The target is the endoribonuclease YbeY from Alphaproteobacteria: MTARNKLRIDISIQCDEWKKALPGLRDLARRAVRASLKHFETGNESEISIVFADDDFIRDLNKRYRGKDKPTNVLSFPQDGGHSLGDVVLAFETIKRESKDQKKKLKDHTAHMLAHGTLHLMGMDHENNTKAEEMESLEILILKGLGVKNPYETK

The starting design is an 86-residue minibinder: MRLTRAEQYEASLYIYVYAAARFLARRYDGGDGDDFDDEDEEDDIAFALRGLRLLRYFRSEELPEYLSEDTLRSFRAYFEAFFDLQ

The predicted pose of the binder on its target:
């Protein structure tokens, strides 16, 4: 028996550049997070927060909680206990630059970062080759369901 | 790197204080407010409420164990400004 679990996805868009570049950003975030979480058992009620931020804010988080004084593309902050799964923070300038450098649509690279960050909230990591392969395989599967081609293939 | 439970809660509060501060800055500095829509307002309110719930949770004797003094000071200042502007 499967009762439907309730999932609340709260989204904060902290800079206008996100909205200008991706007008359907909230819908993309909800679809990517839901597609990711359906591979996991969650409680009857779960909450997750997604913050579309900039390099300055993620740099502060990276310095404070990871000891690295530089921006990065996405950070995940899991929560123990309760209904909250945690928070995922994405940085616009880094993600946009990466998508351009890797010749990917910004929408597709953003979907990948959302899935990647959500899998981290659920406890996956890539600290060794086996875990990296498991995480990447699941990302490829999630992204295929979103219409995004395998991000780990070379051109 | 694993964060302690206190660090996890502090990070979440820091993120929610940031969201509340940016919400206020967008509405206050955006002039007539023509750039905001109902989804932006709904999302910003949801993040402010998350911050408020965590603040009320931390009014007990456990609060000092989970938050730095600087983060508590910033959070209170942002929330006071937020509610004074409404």
């Amino acid at each position: 028996m499967t009762a439907r679990n309730k999932l609340r996805i709260d989204i904060s868009i902290q800079c206008d550049e996100w909205k200008k570049a991706l007008p359907g950003l909230r819908d993309l975030a909800r679809r990517a997070v839901r597609a990711s979480l359906k591979h996991f058992e969650t409680g009857n009620e779960s909450e997750i927060s997604i913050v579309f931020a900039d390099d300055d804010f993620i740099r502060d988080l990276n310095k404070r909680y990871r000891g690295k004084d530089k921006p990065t593309n996405v950070l995940s902050f899991p929560q123990d206990g309760g209904h909250s799964l945690g928070d995922v923070v994405l940085a616009f300038e880094t993600i946009k630059r990466e998508s351009k450098d890797q010749k990917k649509k910004l929408k597709d690279h953003t979907a990948h970062m959302l899935a990647h960050g959500t899998l981290h909230l659920m406890g996956m990591d890539h600290e060794n080759n086996t875990k990296a392969e498991e995480m990447e395989s699941l990302e490829i599967l999630i992204l295929k369901g979103l219409g995004v081609k395998n991000p780990y293939e070379t051109k | 790197m694993r964060l302690t439970r206190a660090e996890q809660y502090e990070a979440s509060l820091y993120i929610y204080v940031y969201a509340a501060a940016r919400f206020l800055a967008r509405r206050y500095d955006g002039g007539d407010g023509d750039d905001f829509d109902d989804e932006d307002e709904e999302d910003d309110i949801a993040f402010a409420l998350r911050g408020l719930r965590l603040l009320r949770y931390f009014r007990s004797e456990e609060l000092p164990e989970y938050l730095s003094e600087d983060t508590l000071r910033s959070f209170r200042a942002y929330f006071e400004a937020f509610f004074d502007l409404q």

The site has two parts. The binder's first helix lies against a hydrophobic patch formed by the target's F57, L61, Y65 and F77, bordered by polar Q79, D80 and D87. Its second helix meets the target's strands around D10, I11, E47 and S49, near the positively charged K19 and R26. Every structure and binding effect described here is computed, not measured.

## Round 1

Could A11E + D43Y cost the binder some of its grip on the target? Yes, the predicted grip loosens greatly, and no reliable bound arrangement emerges. Binder A11 normally rests against target Y65 and F77, where a charge is probably unwelcome, and tyrosine cannot replace binder D43's salt bridge to target R26. Either mutation could be responsible.

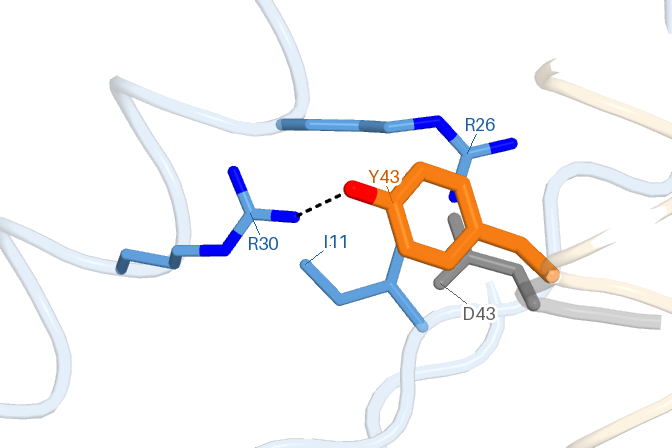
D43Y, with the old side chain in gray, the new one in orange, and target I11, R26 and R30 in blue. In every panel, a dashed line is a polar contact in that particular model; the discussion ignores those that don't recur across predictions.

## Round 2

Is binding gained or reduced with S12Y + D43W? Sharply reduced, in the prediction, and the binder's placement is again uncertain. Its small S12 hydrogen-bonds to target Q79 and D87, while its D43 sits against target I11. Large rings may overcrowd either spot.

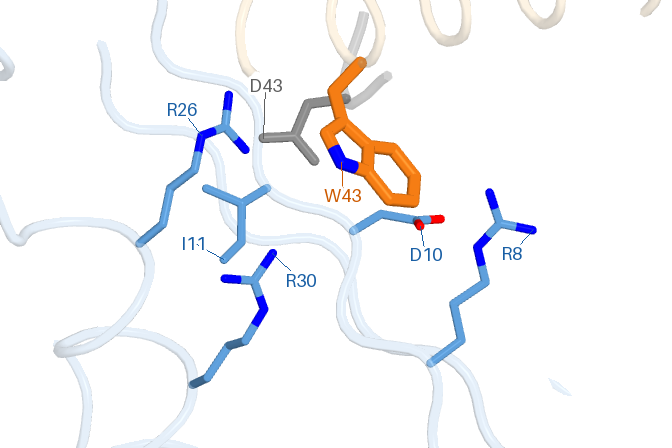
D43W beside target D10, I11, R26 and R30.

## Round 3

Might the D43H + F47A variant be expected to bind more poorly? Yes, much more poorly, with no dependable complex to inspect. Besides giving up the acid at 43, the binder loses a ring that covers target D10, I11, S12, S49 and V51, possibly leaving a gap.

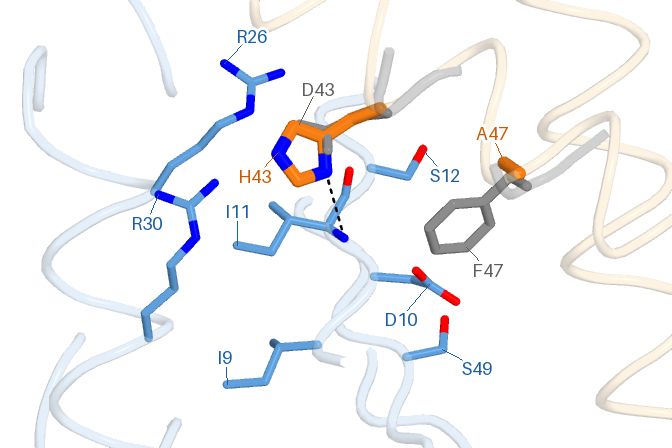
D43H + F47A with target D10, I11, S12, R26 and S49.

## Round 4

What does E10Q + D43E do to the interaction? It loosens the modelled interaction, so the starting design remains the current lead. Binder position 10 only grazes target Y65 either way. The longer E43 hydrogen-bonds to the backbone of target I11 and moves its salt bridge from target R26 to R30, but it also approaches target D10, which may repel it.

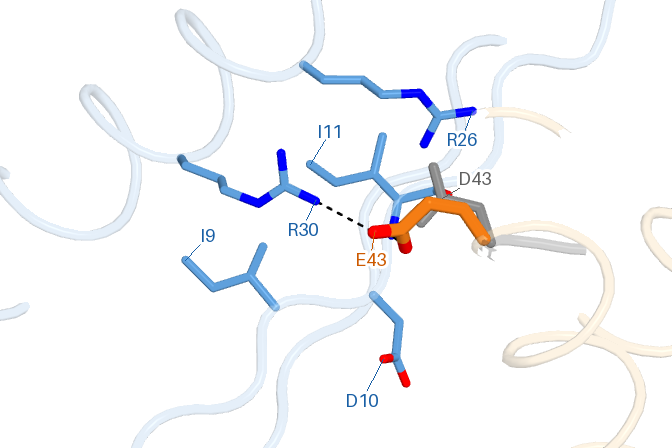
D43E among target D10, I11, R26 and R30.

## Round 5

Gain, loss or no change from D43N? A predicted gain, and this becomes the current lead. Asparagine gives up the salt bridge to target R26, stays against target I11 and adds a hydrogen bond to that residue's backbone. A neutral amide of aspartate's size plausibly suits a strand edge beside the target's acidic D10.

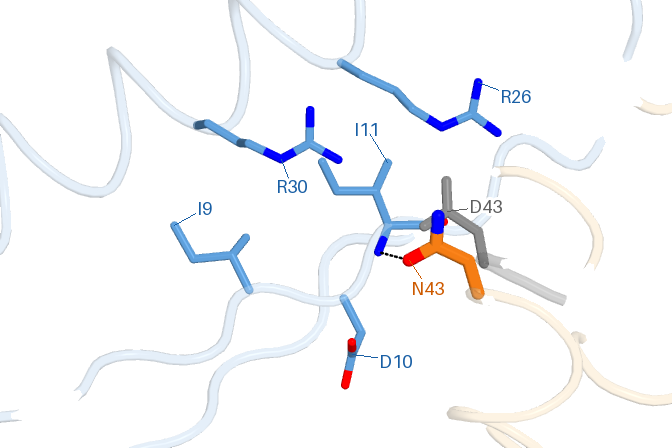
D43N near target D10, I11 and R26.

## Round 6

Please excuse the basic question, but what does M1E + D44Q do to affinity? It raises the computed affinity, and both mutations join the current lead. Direct contacts explain little: binder position 1 loses its faint touch on target R66, and Q44 merely brushes target S12 and Q14. The benefit may lie elsewhere, since binder Q8 now rests on target D80, and binder Y9 and E10 gain hydrogen bonds to the target's G82 backbone and Y65, respectively.

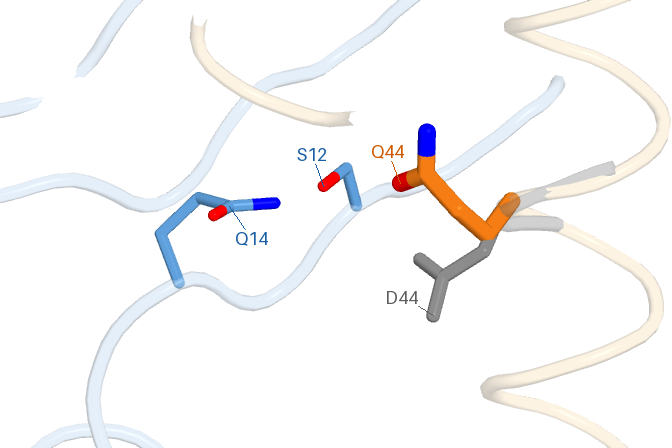
D44Q with target S12 and Q14.

## Round 7

Could F36Y weaken the binder's grip? No, the predicted grip stays about as before, and the mutation is not kept. Neither ring makes lasting contact with the target from this binder loop, so the added hydroxyl apparently has little to offer.

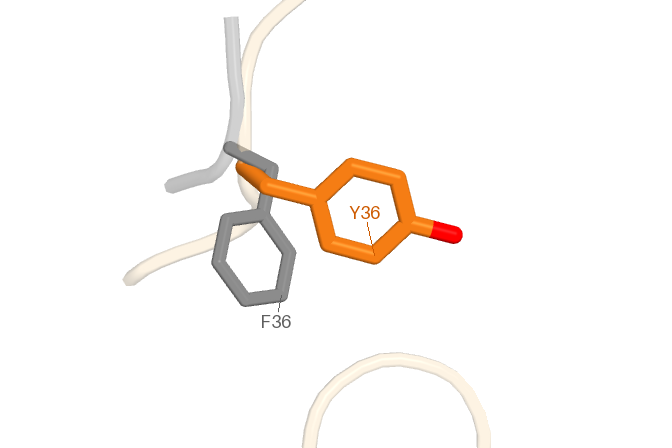
F36Y, with no target residue close enough to draw.

## Round 8

Is binding gained or reduced with E10D? Predicted binding is reduced. Binder E10 both hydrogen-bonds to target Y65 and lies against it. Aspartate keeps the charge and the hydrogen bonding but loses the packing, which suggests that glutamate's extra methylene matters.

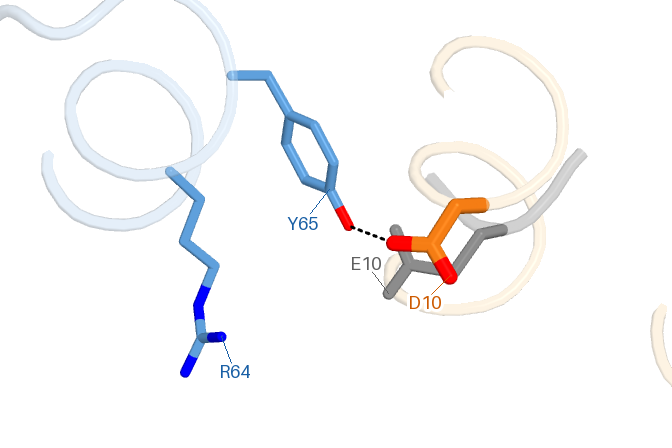
E10D beside target R64 and Y65.

## Round 9

Might R5W + E10R be expected to bind more poorly? Yes, poorer binding is expected. Binder R5's hydrogen bond to the backbone of target D80 gives way to simple packing by tryptophan, and binder R10 hardly engages target Y65. Binder Q8 also lets go of target D80, so several losses could contribute.

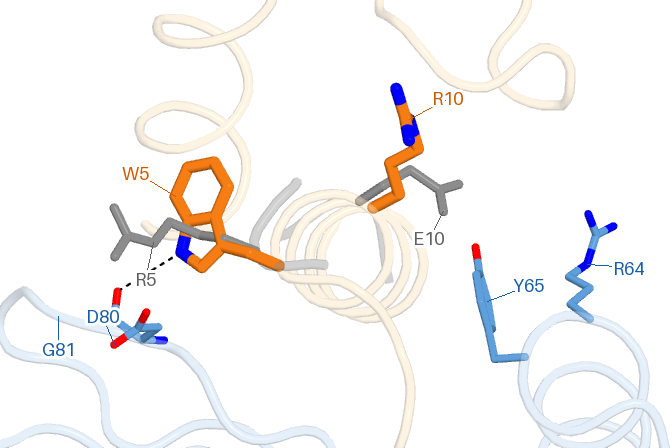
R5W + E10R with target R64, Y65, D80 and G81.

## Round 10

What does A11G + R22K do to the interaction? It loosens it, by the prediction. Glycine removes the binder methyl group that meets target Y65 and F77. Lysine, though still positive, reproduces neither binder R22's salt bridge to target D54 nor its hydrogen bond to the backbone of target Q14. The two effects cannot be separated here.

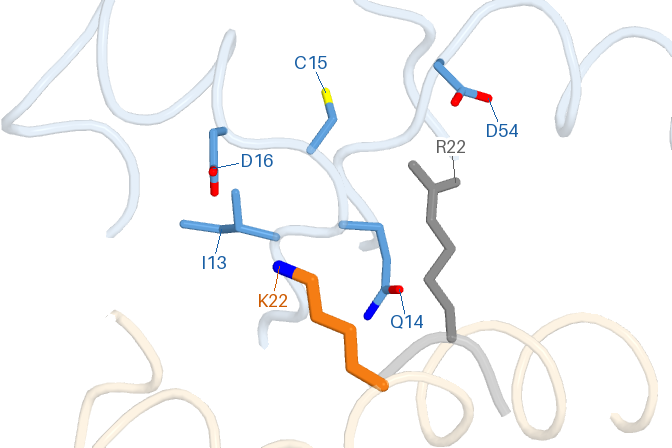
R22K near target I13, Q14, D16 and D54.

## Round 11

Gain, loss or no change from D40W? A computed loss. Binder D40 forms salt bridges with target K19 and R26, whereas tryptophan only skims target I13 and R26. Neighbouring binder E39 loses its bridge to that arginine too. This basic patch seems to reward opposite charge over bulk.

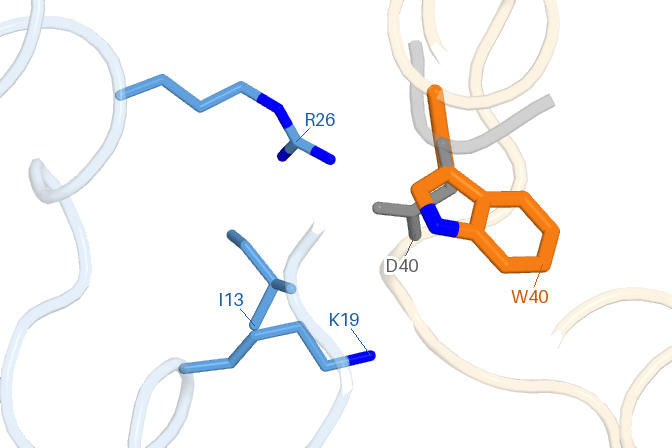
D40W beside target I13, K19 and R26.

## Round 12

Another basic question: what does N43T + L54W do to affinity? It reduces the predicted affinity greatly. Local contacts do not explain why: threonine keeps the hydrogen bond to the backbone of target I11, and binder position 54 scarcely reaches target Q79 before or after. Farther off, binder Q8 loses its hold on target D80, which may contribute.

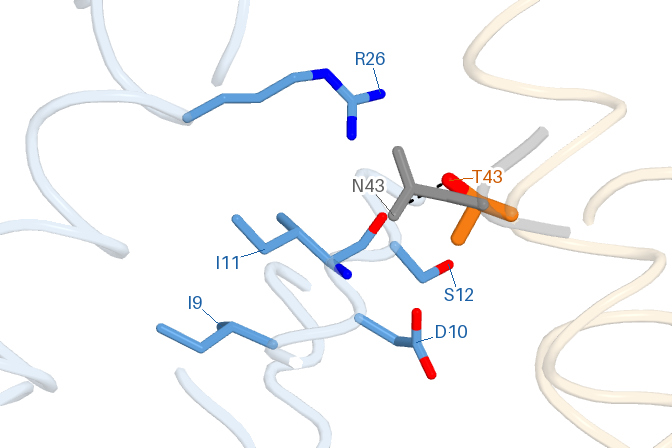
N43T with target D10, I11 and S12.

## Round 13

Could A19V cost the binder some grip? No, the modelled grip is much the same, and the current lead stands. Alanine lightly touches target S12 and Q14, while valine settles against target S12 and V51. That may be offset by the binder's R26 losing its links to target Q14 and D16.

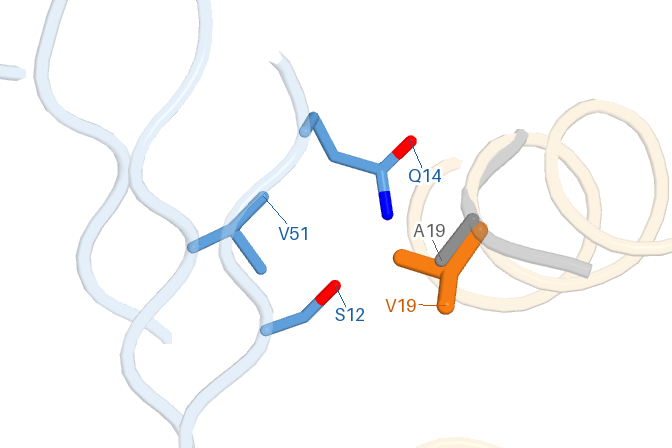
A19V near target S12, Q14 and V51.

## Round 14

Is binding gained or reduced with A11V + F47L? Gained, in the prediction, and the pair enters the current lead. Binder V11 meets target Y65 and F77 as alanine does, but with more hydrophobic surface. Leucine at binder position 47 trades phenylalanine's broad contact for a light touch on target D10, S12 and S49. Better filling at 11 is a tempting explanation, but neither mutation is tested alone.

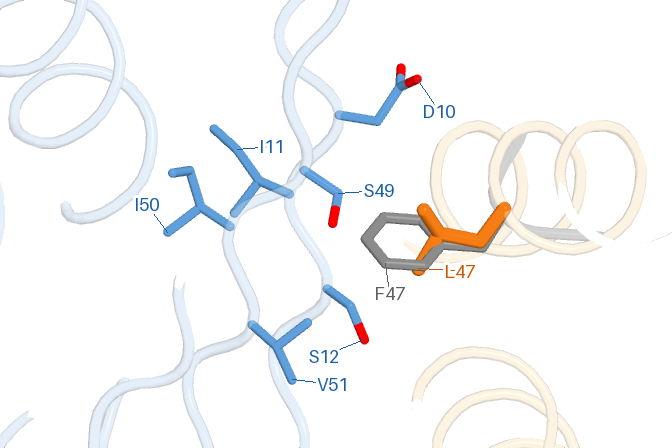
F47L beside target D10, S12, S49 and V51.

## Round 15

Might E10D + G51A be expected to bind more poorly? Yes, weaker binding is expected, and the pair is dropped. Binder position 51 has no persistent target contact in either form. Aspartate at binder position 10 again hydrogen-bonds to target Y65 without lying against it, echoing round 8.

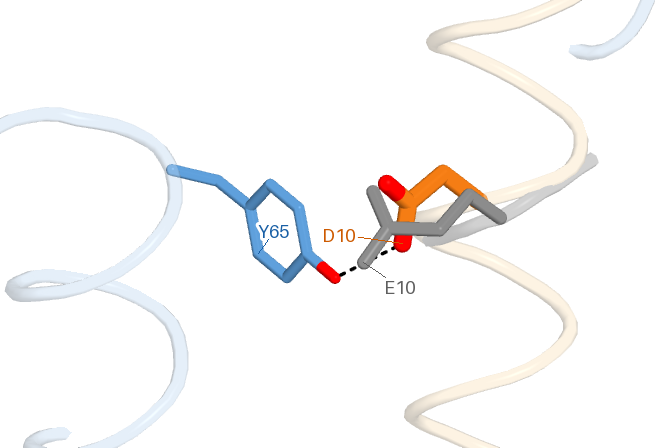
E10D next to target Y65.

## What the target wants

The best design comes from round 14, carries M1E + A11V + D43N + D44Q + F47L, and is predicted to bind far better than the start.

Its sequence is: ERLTRAEQYEVSLYIYVYAAARFLARRYDGGDGDDFDDEDEENQIALALRGLRLLRYFRSEELPEYLSEDTLRSFRAYFEAFFDLQ

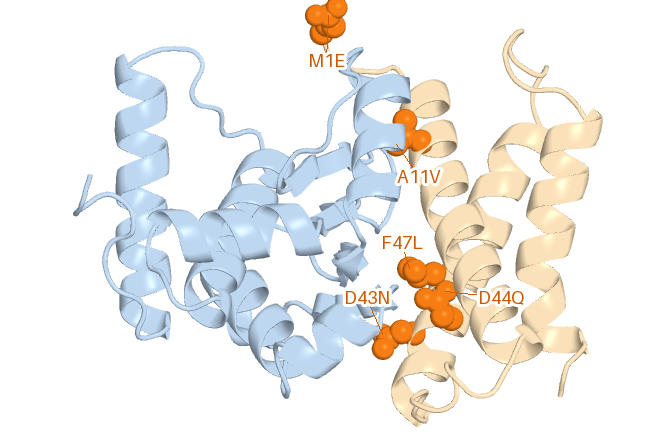
The final complex, with the target in pale blue, the binder in pale orange and side chains that differ from the start as orange spheres.

Along the binder's first helix, the predictions favor a hydrophobic face with polar edges. Binder V11, Y14, I15 and Y18 cover target F57, L61, Y65 and F77, while binder Q8, S12 and Y16 hydrogen-bond to the border formed by target Q79, D80 and D87. Glutamate at 10 is preferred over the shorter aspartate against target Y65, and arginine at 22 reaches target D54. A modest nonpolar side chain seems to suit position 11, although that evidence comes from paired mutations.

Along the second helix, the predictions favor matched charges and a small neutral amide. Binder D40 pairs with target K19 and R26, binder R50 with target D10 and E47, and binder R53 with target E47. Asparagine at 43 is the only improvement traced to a single mutation. Its hydrogen bond to the target backbone is no guarantee, since glutamate and threonine make that bond in poorer variants.

The clearest things to avoid are shortening binder E10 and replacing binder D40 with a bulky neutral ring. Less certainly, because each comes with a second mutation, the predictions also disfavor rings at binder positions 12 and 43, glutamate or glycine at 11, lysine at 22, and alanine at 47.